Q: A lone tryptophan sits among leucines on a helix of the target, a plasmid stabilization system protein from Nitrosomonadales. The binder is a nanobody, numbered sequentially along its chain.

Target: MPVRFASSAEADLLDLWLVIAEDNLTAADTVLDSIYGTAMLIGTQPEMGRARPELAEGLRSFPTKTPYNIFYLPDSDGVIVIRVLRHARDIDAEFF

Starting nanobody: QVQLVESGGGLVQAGGSLRLSCAASGSISSLNIGGWYRQAPGKERELVAAITSRGRTAYADSVKGRFTISRDNAKNTVYLQMNSLKPEDTAVYYCNFREFFFGRYSPGSEDYWGKGTPVTVSS

In silico complex, binder last:
């Protein structure tokens, strides 16, 4: 199933790469690749994430092996990633 | 194919200034990070400064307050203004652009590096 990234998720990925790359360029690339791999996995099993109706209707979240969670919605022919946020972060519906 | 052309390096006395430029030509994705890295002899390449297509910046601690990165998206060019140069800034400076691809079936990124421009800061 195809995986799309909303512009908000693209911005999140750019920002997180930049923050990590300040410390370690190789680590930044590794984190990004891990998030991409998890996003592709979500595309194969869109219902595997935890439902998050308290944040937005239809929203699901799934942890990656990195400090980041993927937030996504169903899309017409797959899923669309809405946000990629650190899992220690205080999150509410405004982010969606 | 993306090609990078660096300019502006050279020899300068401590306390002086240099401005580096790096122009990218070719196909650029919708998401880009431009930056400058440096490598002194016997050391690993380190980030100096980076700037996103949205204008967010990052700097190595050793250059904060002295160096400023900027970009001109219309020209696909990044600039590094280096002020108050120190002998410790002596290195080969490499331009880098990173393209991010968010395709439905093949997301990823691609790295482009310049050949490097030597900067020597004499005491």
């Amino acid at each position: 199933m195809p995986v799309r990234f909303a512009s908000s998720a693209e911005a999140d990925l750019l920002d997180l790469w930049l923050v990590i790359a300040e410390d370690n360029l190789t680590a930044a690339d590794t984190v990004l690749d891990s998030i991409y791999g998890t996003a592709m996995l979500i595309g194969t099993q869109p219902e595997m994430g935890r439902a998050r109706p308290e944040l937005a209707e239809g929203l699901r979240s799934f942890p990656t092996k990195t400090p980041y969670n993927i937030f996504y919605l169903p899309d017409s022919d797959g899923v669309i990633v809405i946000r990629v946020l650190r899992h220690a972060r205080d999150i509410d519906a405004e982010f969606f | 194919q993306v090609q990078l052309v660096e300019s502006g390096g050279g020899l300068v006395q401590a306390g002086g200034s240099l401005r580096l430029s790096c122009a990218a030509s070719g196909s650029i994705s919708s998401l880009n990070i431009g930056g400058w890295y440096r490598q002194a002899p016997g050391k690993e390449r380190e980030l100096v400064a980076a700037i996103t297509s949205r204008g967010r910046t990052a700097y190595a601690d050793s250059v904060k307050g002295r160096f400023t990165i900027s970009r001109d998206n219309a020209k696909n060019t990044v600039y590094l203004q280096m002020n108050s140069l120190k002998p410790e800034d002596t290195a080969v400076y490499y331009c880098n652009f990173r393209e991010f691809f968010f395709g439905r079936y093949s997301p990823g990124s691609e790295d482009y590096w310049g050949k490097g421009t030597p900067v020597t800061v004499s005491s």

How do they meet?

A: Every structure and binding verdict here comes from computation, not experiment. The nanobody's CDR1 and CDR2 loops lie along the helix bearing target W17, while CDR3 reaches from W17 to target F5 and Y36. Each step makes swaps in the reference, meaning the best nanobody so far.

Q: Would L31V with R56K be a step backward for this binder?

A: No, a predicted step forward, and both swaps enter the reference. In CDR1, L31 has no steady contact, whereas the shorter V31 meets target E10 and L14. In CDR2, K56 stays against target D15 and L18 but lacks the arginine's salt bridge to D15. Binder T52 also gains target L18. Added packing may outweigh the lost bridge, though neither swap is isolated.

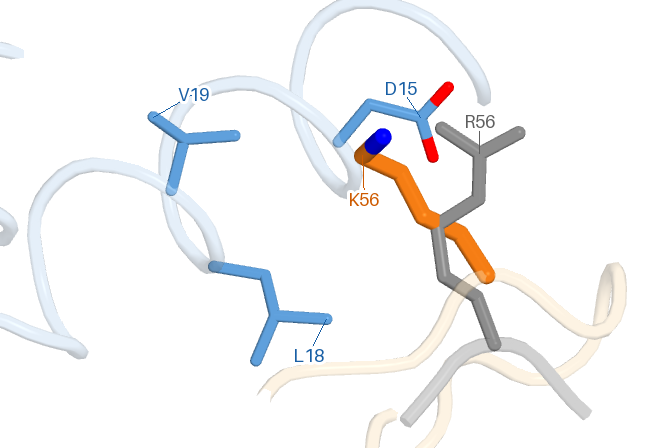
R56K near target D15, L18 and V19, with the old side chain gray, the new one orange and target residues blue. Each close-up shows one of several predicted models, with close polar atoms joined by dashes; some don't hold up in repeat predictions, and the text doesn't count them.

Q: Predict the consequence of I33L for target engagement.

A: Probably weaker engagement, so I33 stays. This CDR1 residue rests on target L14 and W17, and leucine trades L14 for L18. The two side chains are equally large and greasy, which suggests that shape matters: isoleucine branches closer to the backbone.

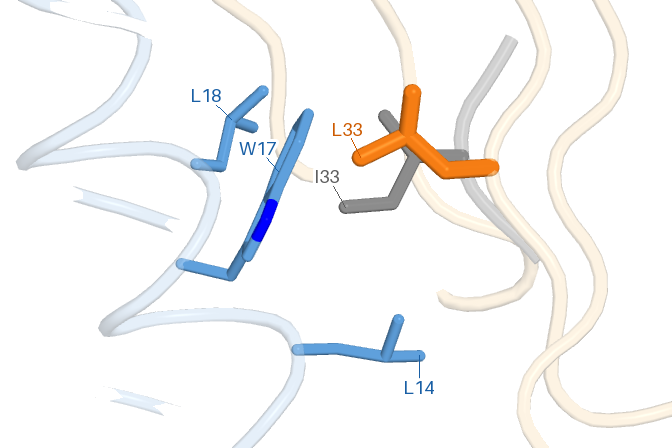
I33L beside target L14, W17 and L18.

Q: Is binding to the target diminished in the P107F variant?

A: No, it is predicted to be enhanced, and F107 is carried forward. In CDR3, proline touches only target Y36, while phenylalanine also covers L32 and D33. A larger hydrophobic group plausibly fills this stretch of helix better. In CDR2, T52 gains a hydrogen bond to target D15, and R54 forms a salt bridge with target D12, although it also nears the like-charged R83.

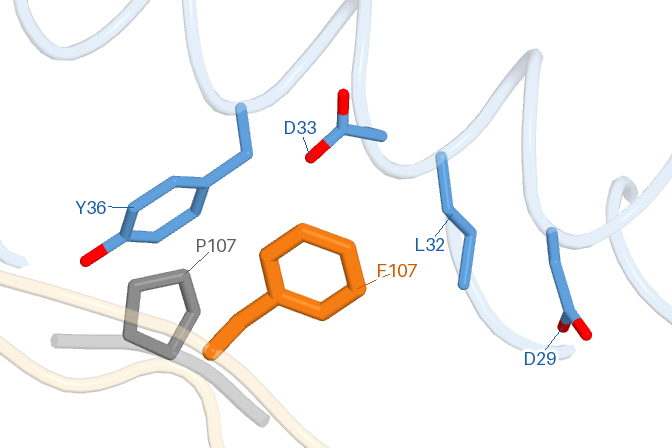
P107F with target D29, L32, D33 and Y36.

Q: Would I33K set the binder back?

A: Yes, predicted binding worsens sharply, and the swap is dropped. I33 now touches target L14, W17 and L18, but lysine keeps only W17. Binder F102 also loses target L14. A charged group is probably costly on such an oily patch.

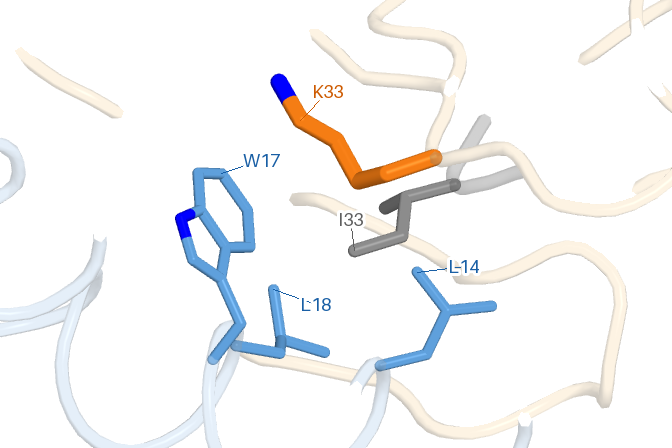
I33K facing target L14, W17 and L18.

Q: What do you predict for engagement with F100V and F102V?

A: Probably much weaker engagement, so both CDR3 phenylalanines stay. F100 spans target L14, W17 and L32, whereas valine reaches only L13 and L14. V102 keeps target F5 and E10 but gives up L13 and L14. The valines seem too small for the space the rings fill, though the blame cannot be divided.

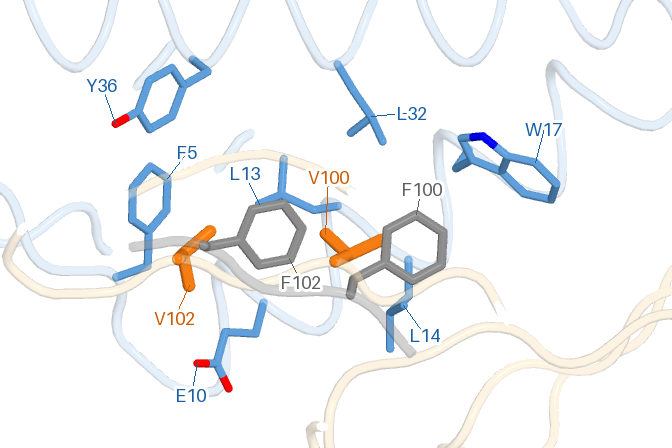
F100V and F102V amid target F5, E10, L13, L14, W17, L32 and Y36.

Q: Is binding diminished with F100W and F107L?

A: No, it is predicted to be about the same, and the reference stands. W100 covers target L14, W17 and L32 just as phenylalanine does. L107 retains target L32 and Y36 but not D33. Both replacements remain bulky and hydrophobic, which may explain the tolerance, although opposing effects could be cancelling.

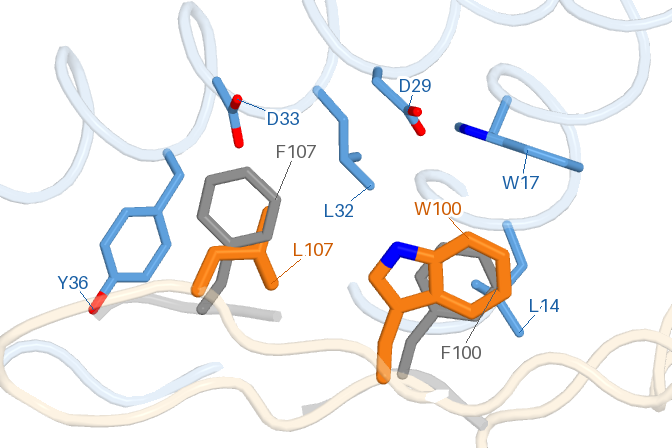
F100W and F107L near target L14, W17, L32, D33 and Y36.

Q: Would Y59K with F107L be a step backward?

A: No, the model sees a step forward, and this becomes the reference. In CDR2, Y59 only grazes target E22, while K59 makes a backbone hydrogen bond to it. Binder K64 meanwhile loses its salt bridge to E22. L107 keeps the phenylalanine's partners, target L32, D33 and Y36. Lysine may suit the acidic neighbourhood, but the gain belongs to the pair.

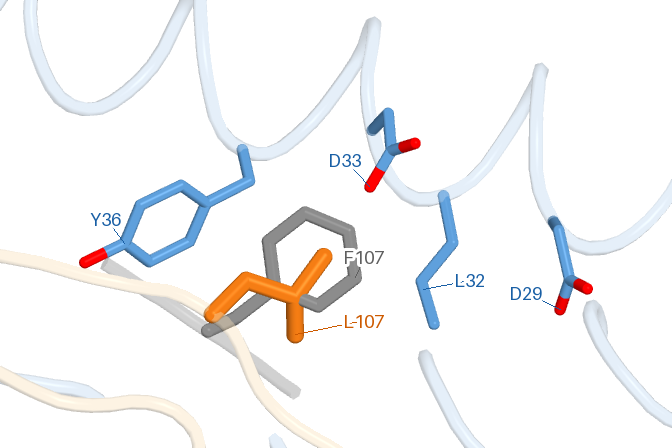
F107L alongside target D29, L32, D33 and Y36.

Q: Predict the consequence of I33V with S106T.

A: Probably no real change in engagement, so neither is kept. V33 still touches target L14, W17 and L18, and in CDR3, T106 preserves serine's backbone hydrogen bond to target Y36. Valine shares isoleucine's early branch, perhaps the feature that leucine lacks here.

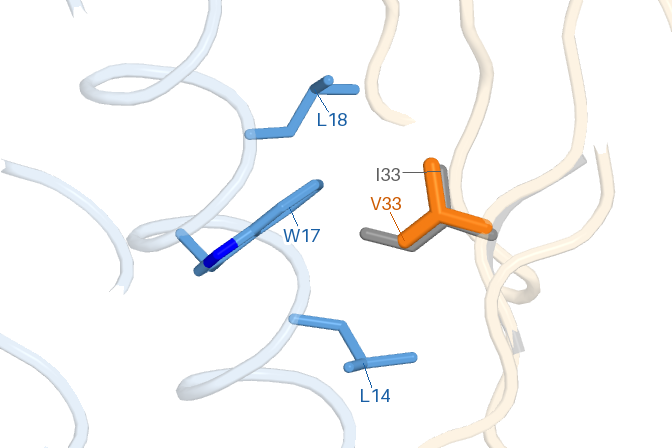
I33V against target L14, W17 and L18.

Q: Is binding diminished in the variant with K59Y and S106T?

A: Yes, it is computed to be diminished, and the reference holds. Y59 keeps the backbone hydrogen bond to target E22, and T106 the one to target Y36. Elsewhere, binder R104 leaves target P2 and binder R54 settles against target D12. These small shifts offer no clear explanation.

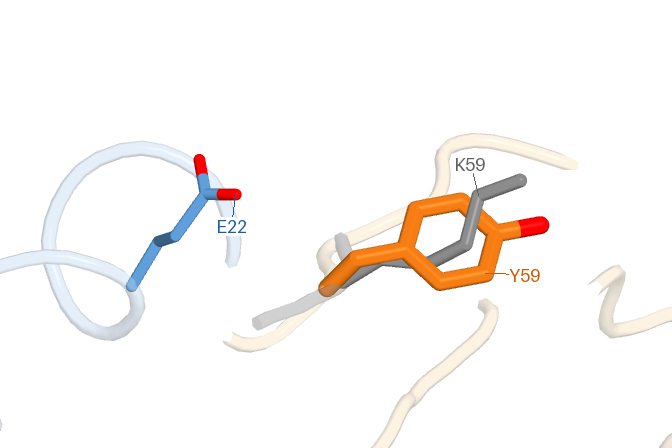
K59Y next to target E22.

Q: Would I33V with S53T move the binder backward?

A: No, the prediction is more like standing still, and nothing carries forward. V33 again covers target L14, W17 and L18. Position 53 in CDR2 merely brushes target L14 as either serine or threonine, so the extra methyl probably has little to do.

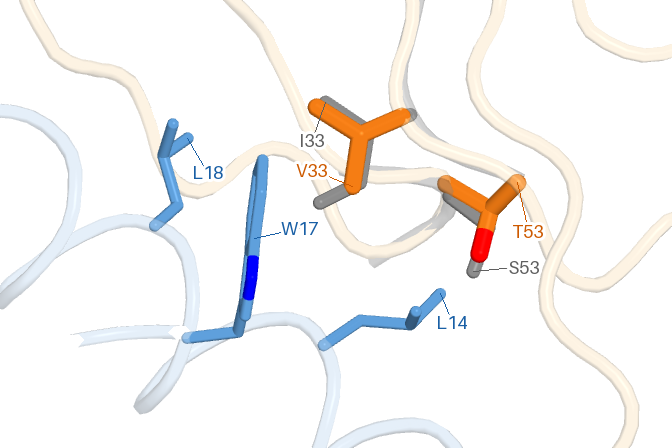
I33V and S53T with target L14, W17 and L18.

Q: What is the forecast for I33V with K59Y?

A: Probably about the same engagement, leaving the reference in place. V33 holds target L14 and W17 but loses L18. Y59 drops the hydrogen bond to target E22, while binder K64 regains its salt bridge there, possibly compensating. So lysine at 59 does not look essential.

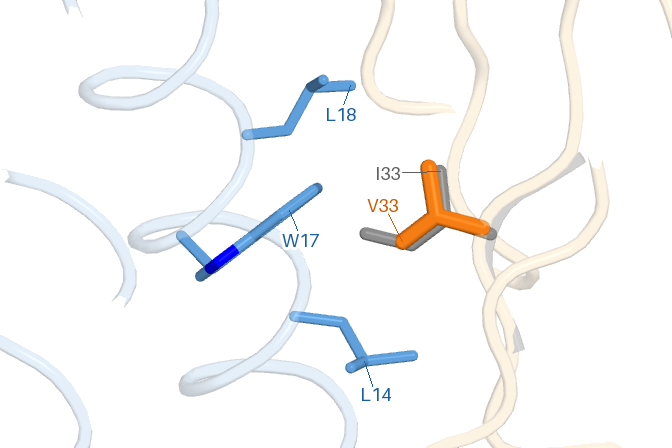
I33V near target L14, W17 and L18.

Q: Is binding diminished with R98L and Y105M?

A: Yes, greatly diminished in the prediction, and both CDR3 swaps are discarded. L98 still touches target W17 but cannot make arginine's salt bridge to D29. The pose shifts, and M105 lies against target L14, W17 and L32 in place of tyrosine's backbone hydrogen bond to Y36. Binder F100 loses target W17, and binder F102 loses target F5 and E10. The salt bridge may help hold the loop in register, but either swap could be responsible.

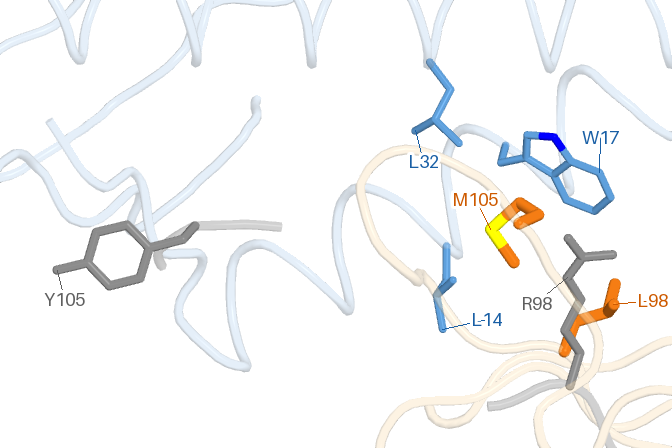
R98L and Y105M by target L14, W17 and L32, with the old binder laid onto the new pose.

Q: Would F102M with S106K be a step backward?

A: Yes, modelled binding worsens greatly, so neither stays. M102 keeps target F5, E10 and L13 but exchanges L14 and L32 for Y36. K106 loses the backbone hydrogen bond to target Y36 and finds no steady partner. Farther off, binder T52 loses its hydrogen bond to target D15. A flexible chain in place of a ring, a long charged residue in place of a small one, or both may unsettle the fit.

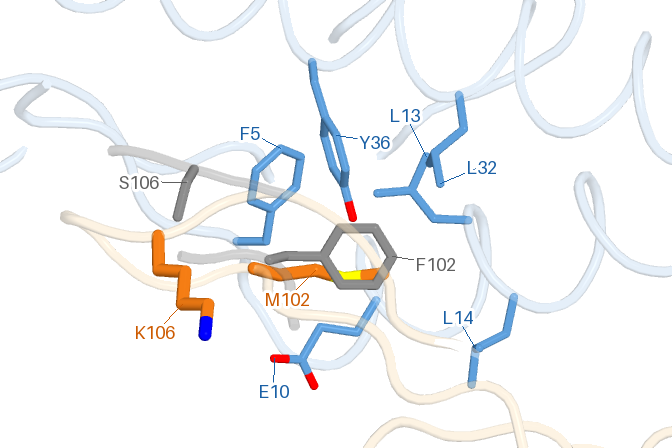
F102M and S106K among target F5, E10, L13, L14, L32 and Y36.

Q: Predict the consequence of L107I for engagement.

A: Probably weaker engagement, so L107 remains. Isoleucine keeps target L32 and Y36 but misses D33. Binder Y105 also loses its backbone hydrogen bond to target Y36, and binder F102 slips off target F5. Branching beside the backbone, which leucine and phenylalanine both avoid, may crowd this part of the loop.

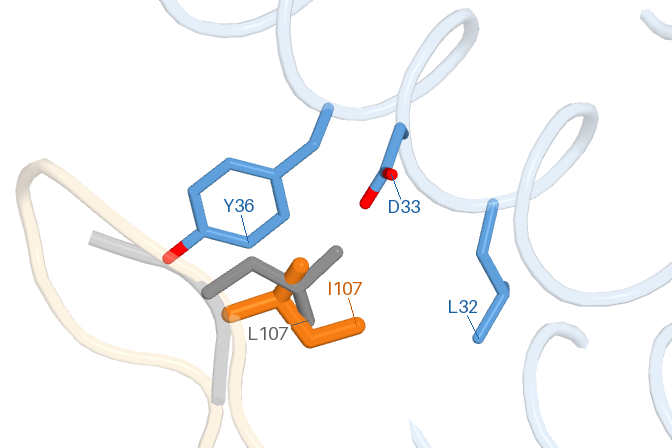
L107I beside target L32, D33 and Y36.

Q: Is binding diminished with F100W and Y105V?

A: Yes, it is expected to be diminished, and the reference is unchanged. W100 retains target L14, W17 and L32. V105 loses the backbone hydrogen bond to target Y36 and only skims Y36 and M40. Since W100 is tolerated alongside F107L, suspicion leans toward the valine, without proof.

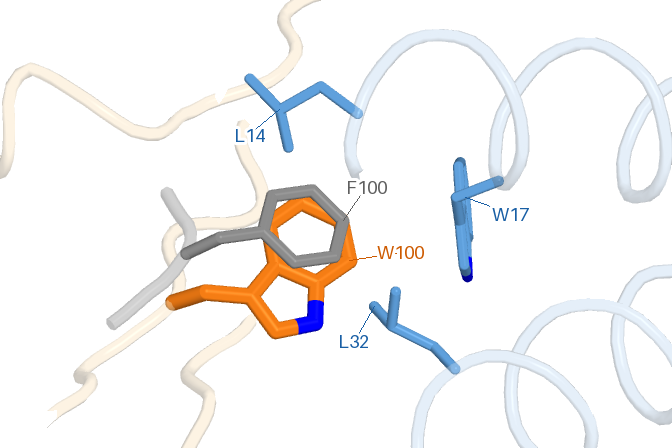
F100W against target L14, W17 and L32.

Q: Would F100Y with R104N set the binder back?

A: Yes, predicted binding falls steeply, and both are left behind. Y100 keeps target L14 and L32 but loses W17. In CDR3, N104 keeps target P2 but loses R4, and with it a close approach of like charges. Binder I33 and A50 both come off target L18. Tyrosine's hydroxyl may sit poorly in the hydrophobic patch, though the shorter residue at 104 could also matter.

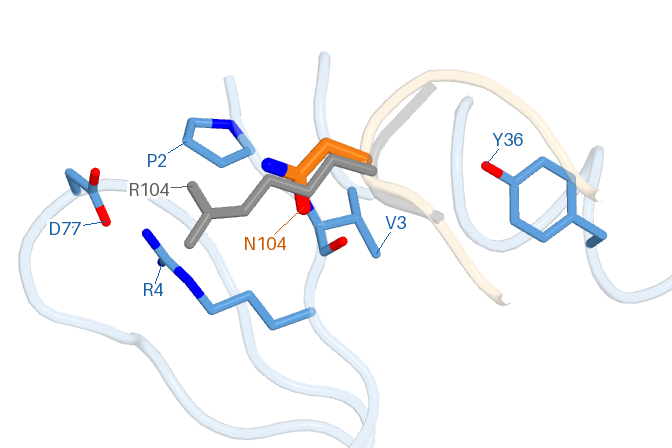
R104N near target P2, V3, R4, Y36 and D77.

Q: Predict the consequence of F100D for target engagement.

A: Probably much weaker engagement, so F100 stays. Aspartate makes no steady contact, abandoning target L14, W17 and L32. Binder F101 moves onto target L13 and L14, but binder F102 loses target E10 and L14, and binder G103 loses its backbone hydrogen bond to target Y36. A small charged group apparently cannot stand in for the ring.

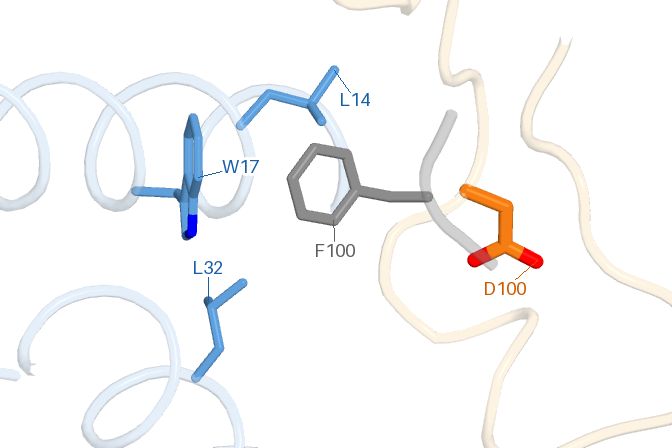
F100D facing target L14, W17 and L32.

Q: Which design comes out best overall?

A: The one carrying L31V, R56K, Y59K and P107L, the last reached by way of phenylalanine. It is predicted to bind far better than the start, with a confidently modelled interface.

Final nanobody: QVQLVESGGGLVQAGGSLRLSCAASGSISSVNIGGWYRQAPGKERELVAAITSRGKTAKADSVKGRFTISRDNAKNTVYLQMNSLKPEDTAVYYCNFREFFFGRYSLGSEDYWGKGTPVTVSS

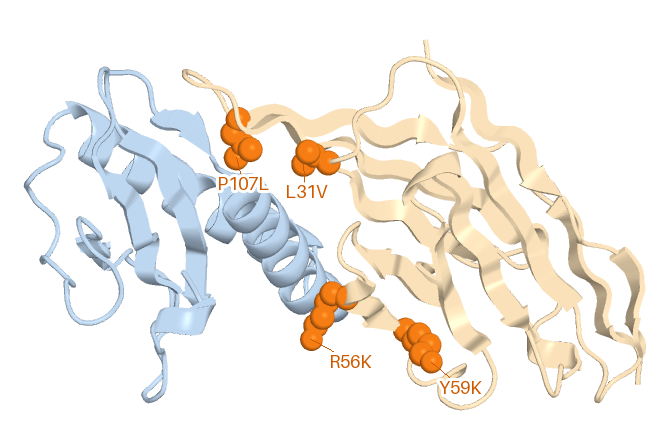
The final complex, with the target pale blue, the binder pale orange and side chains that differ from the start as orange spheres.

Q: What does this target want from a binder?

A: The predictions favor hydrophobic cover for target L14, W17, L18 and L32. That means isoleucine or valine at binder position 33 and a large aromatic at 100, where phenylalanine fits and tryptophan seems tolerated. Binder F102 extends the cover to target F5 and L13, and leucine or phenylalanine at 107 suits the helix around target Y36.

Around that core, the best model has binder R98 paired with target D29, binder T52 and R54 engaging target D15, and binder K59 bonded to target E22. Binder G103, Y105 and S106 make backbone hydrogen bonds to target Y36. The evidence for these polar contacts is less direct, since none of these positions is swapped alone.

The predictions most clearly disfavor lysine at 33 and aspartate at 100, and also count against leucine at 33 and isoleucine at 107. Paired swaps warn against giving up the rings at 100 and 102, adding a hydroxyl at 100, or removing R98 or Y105.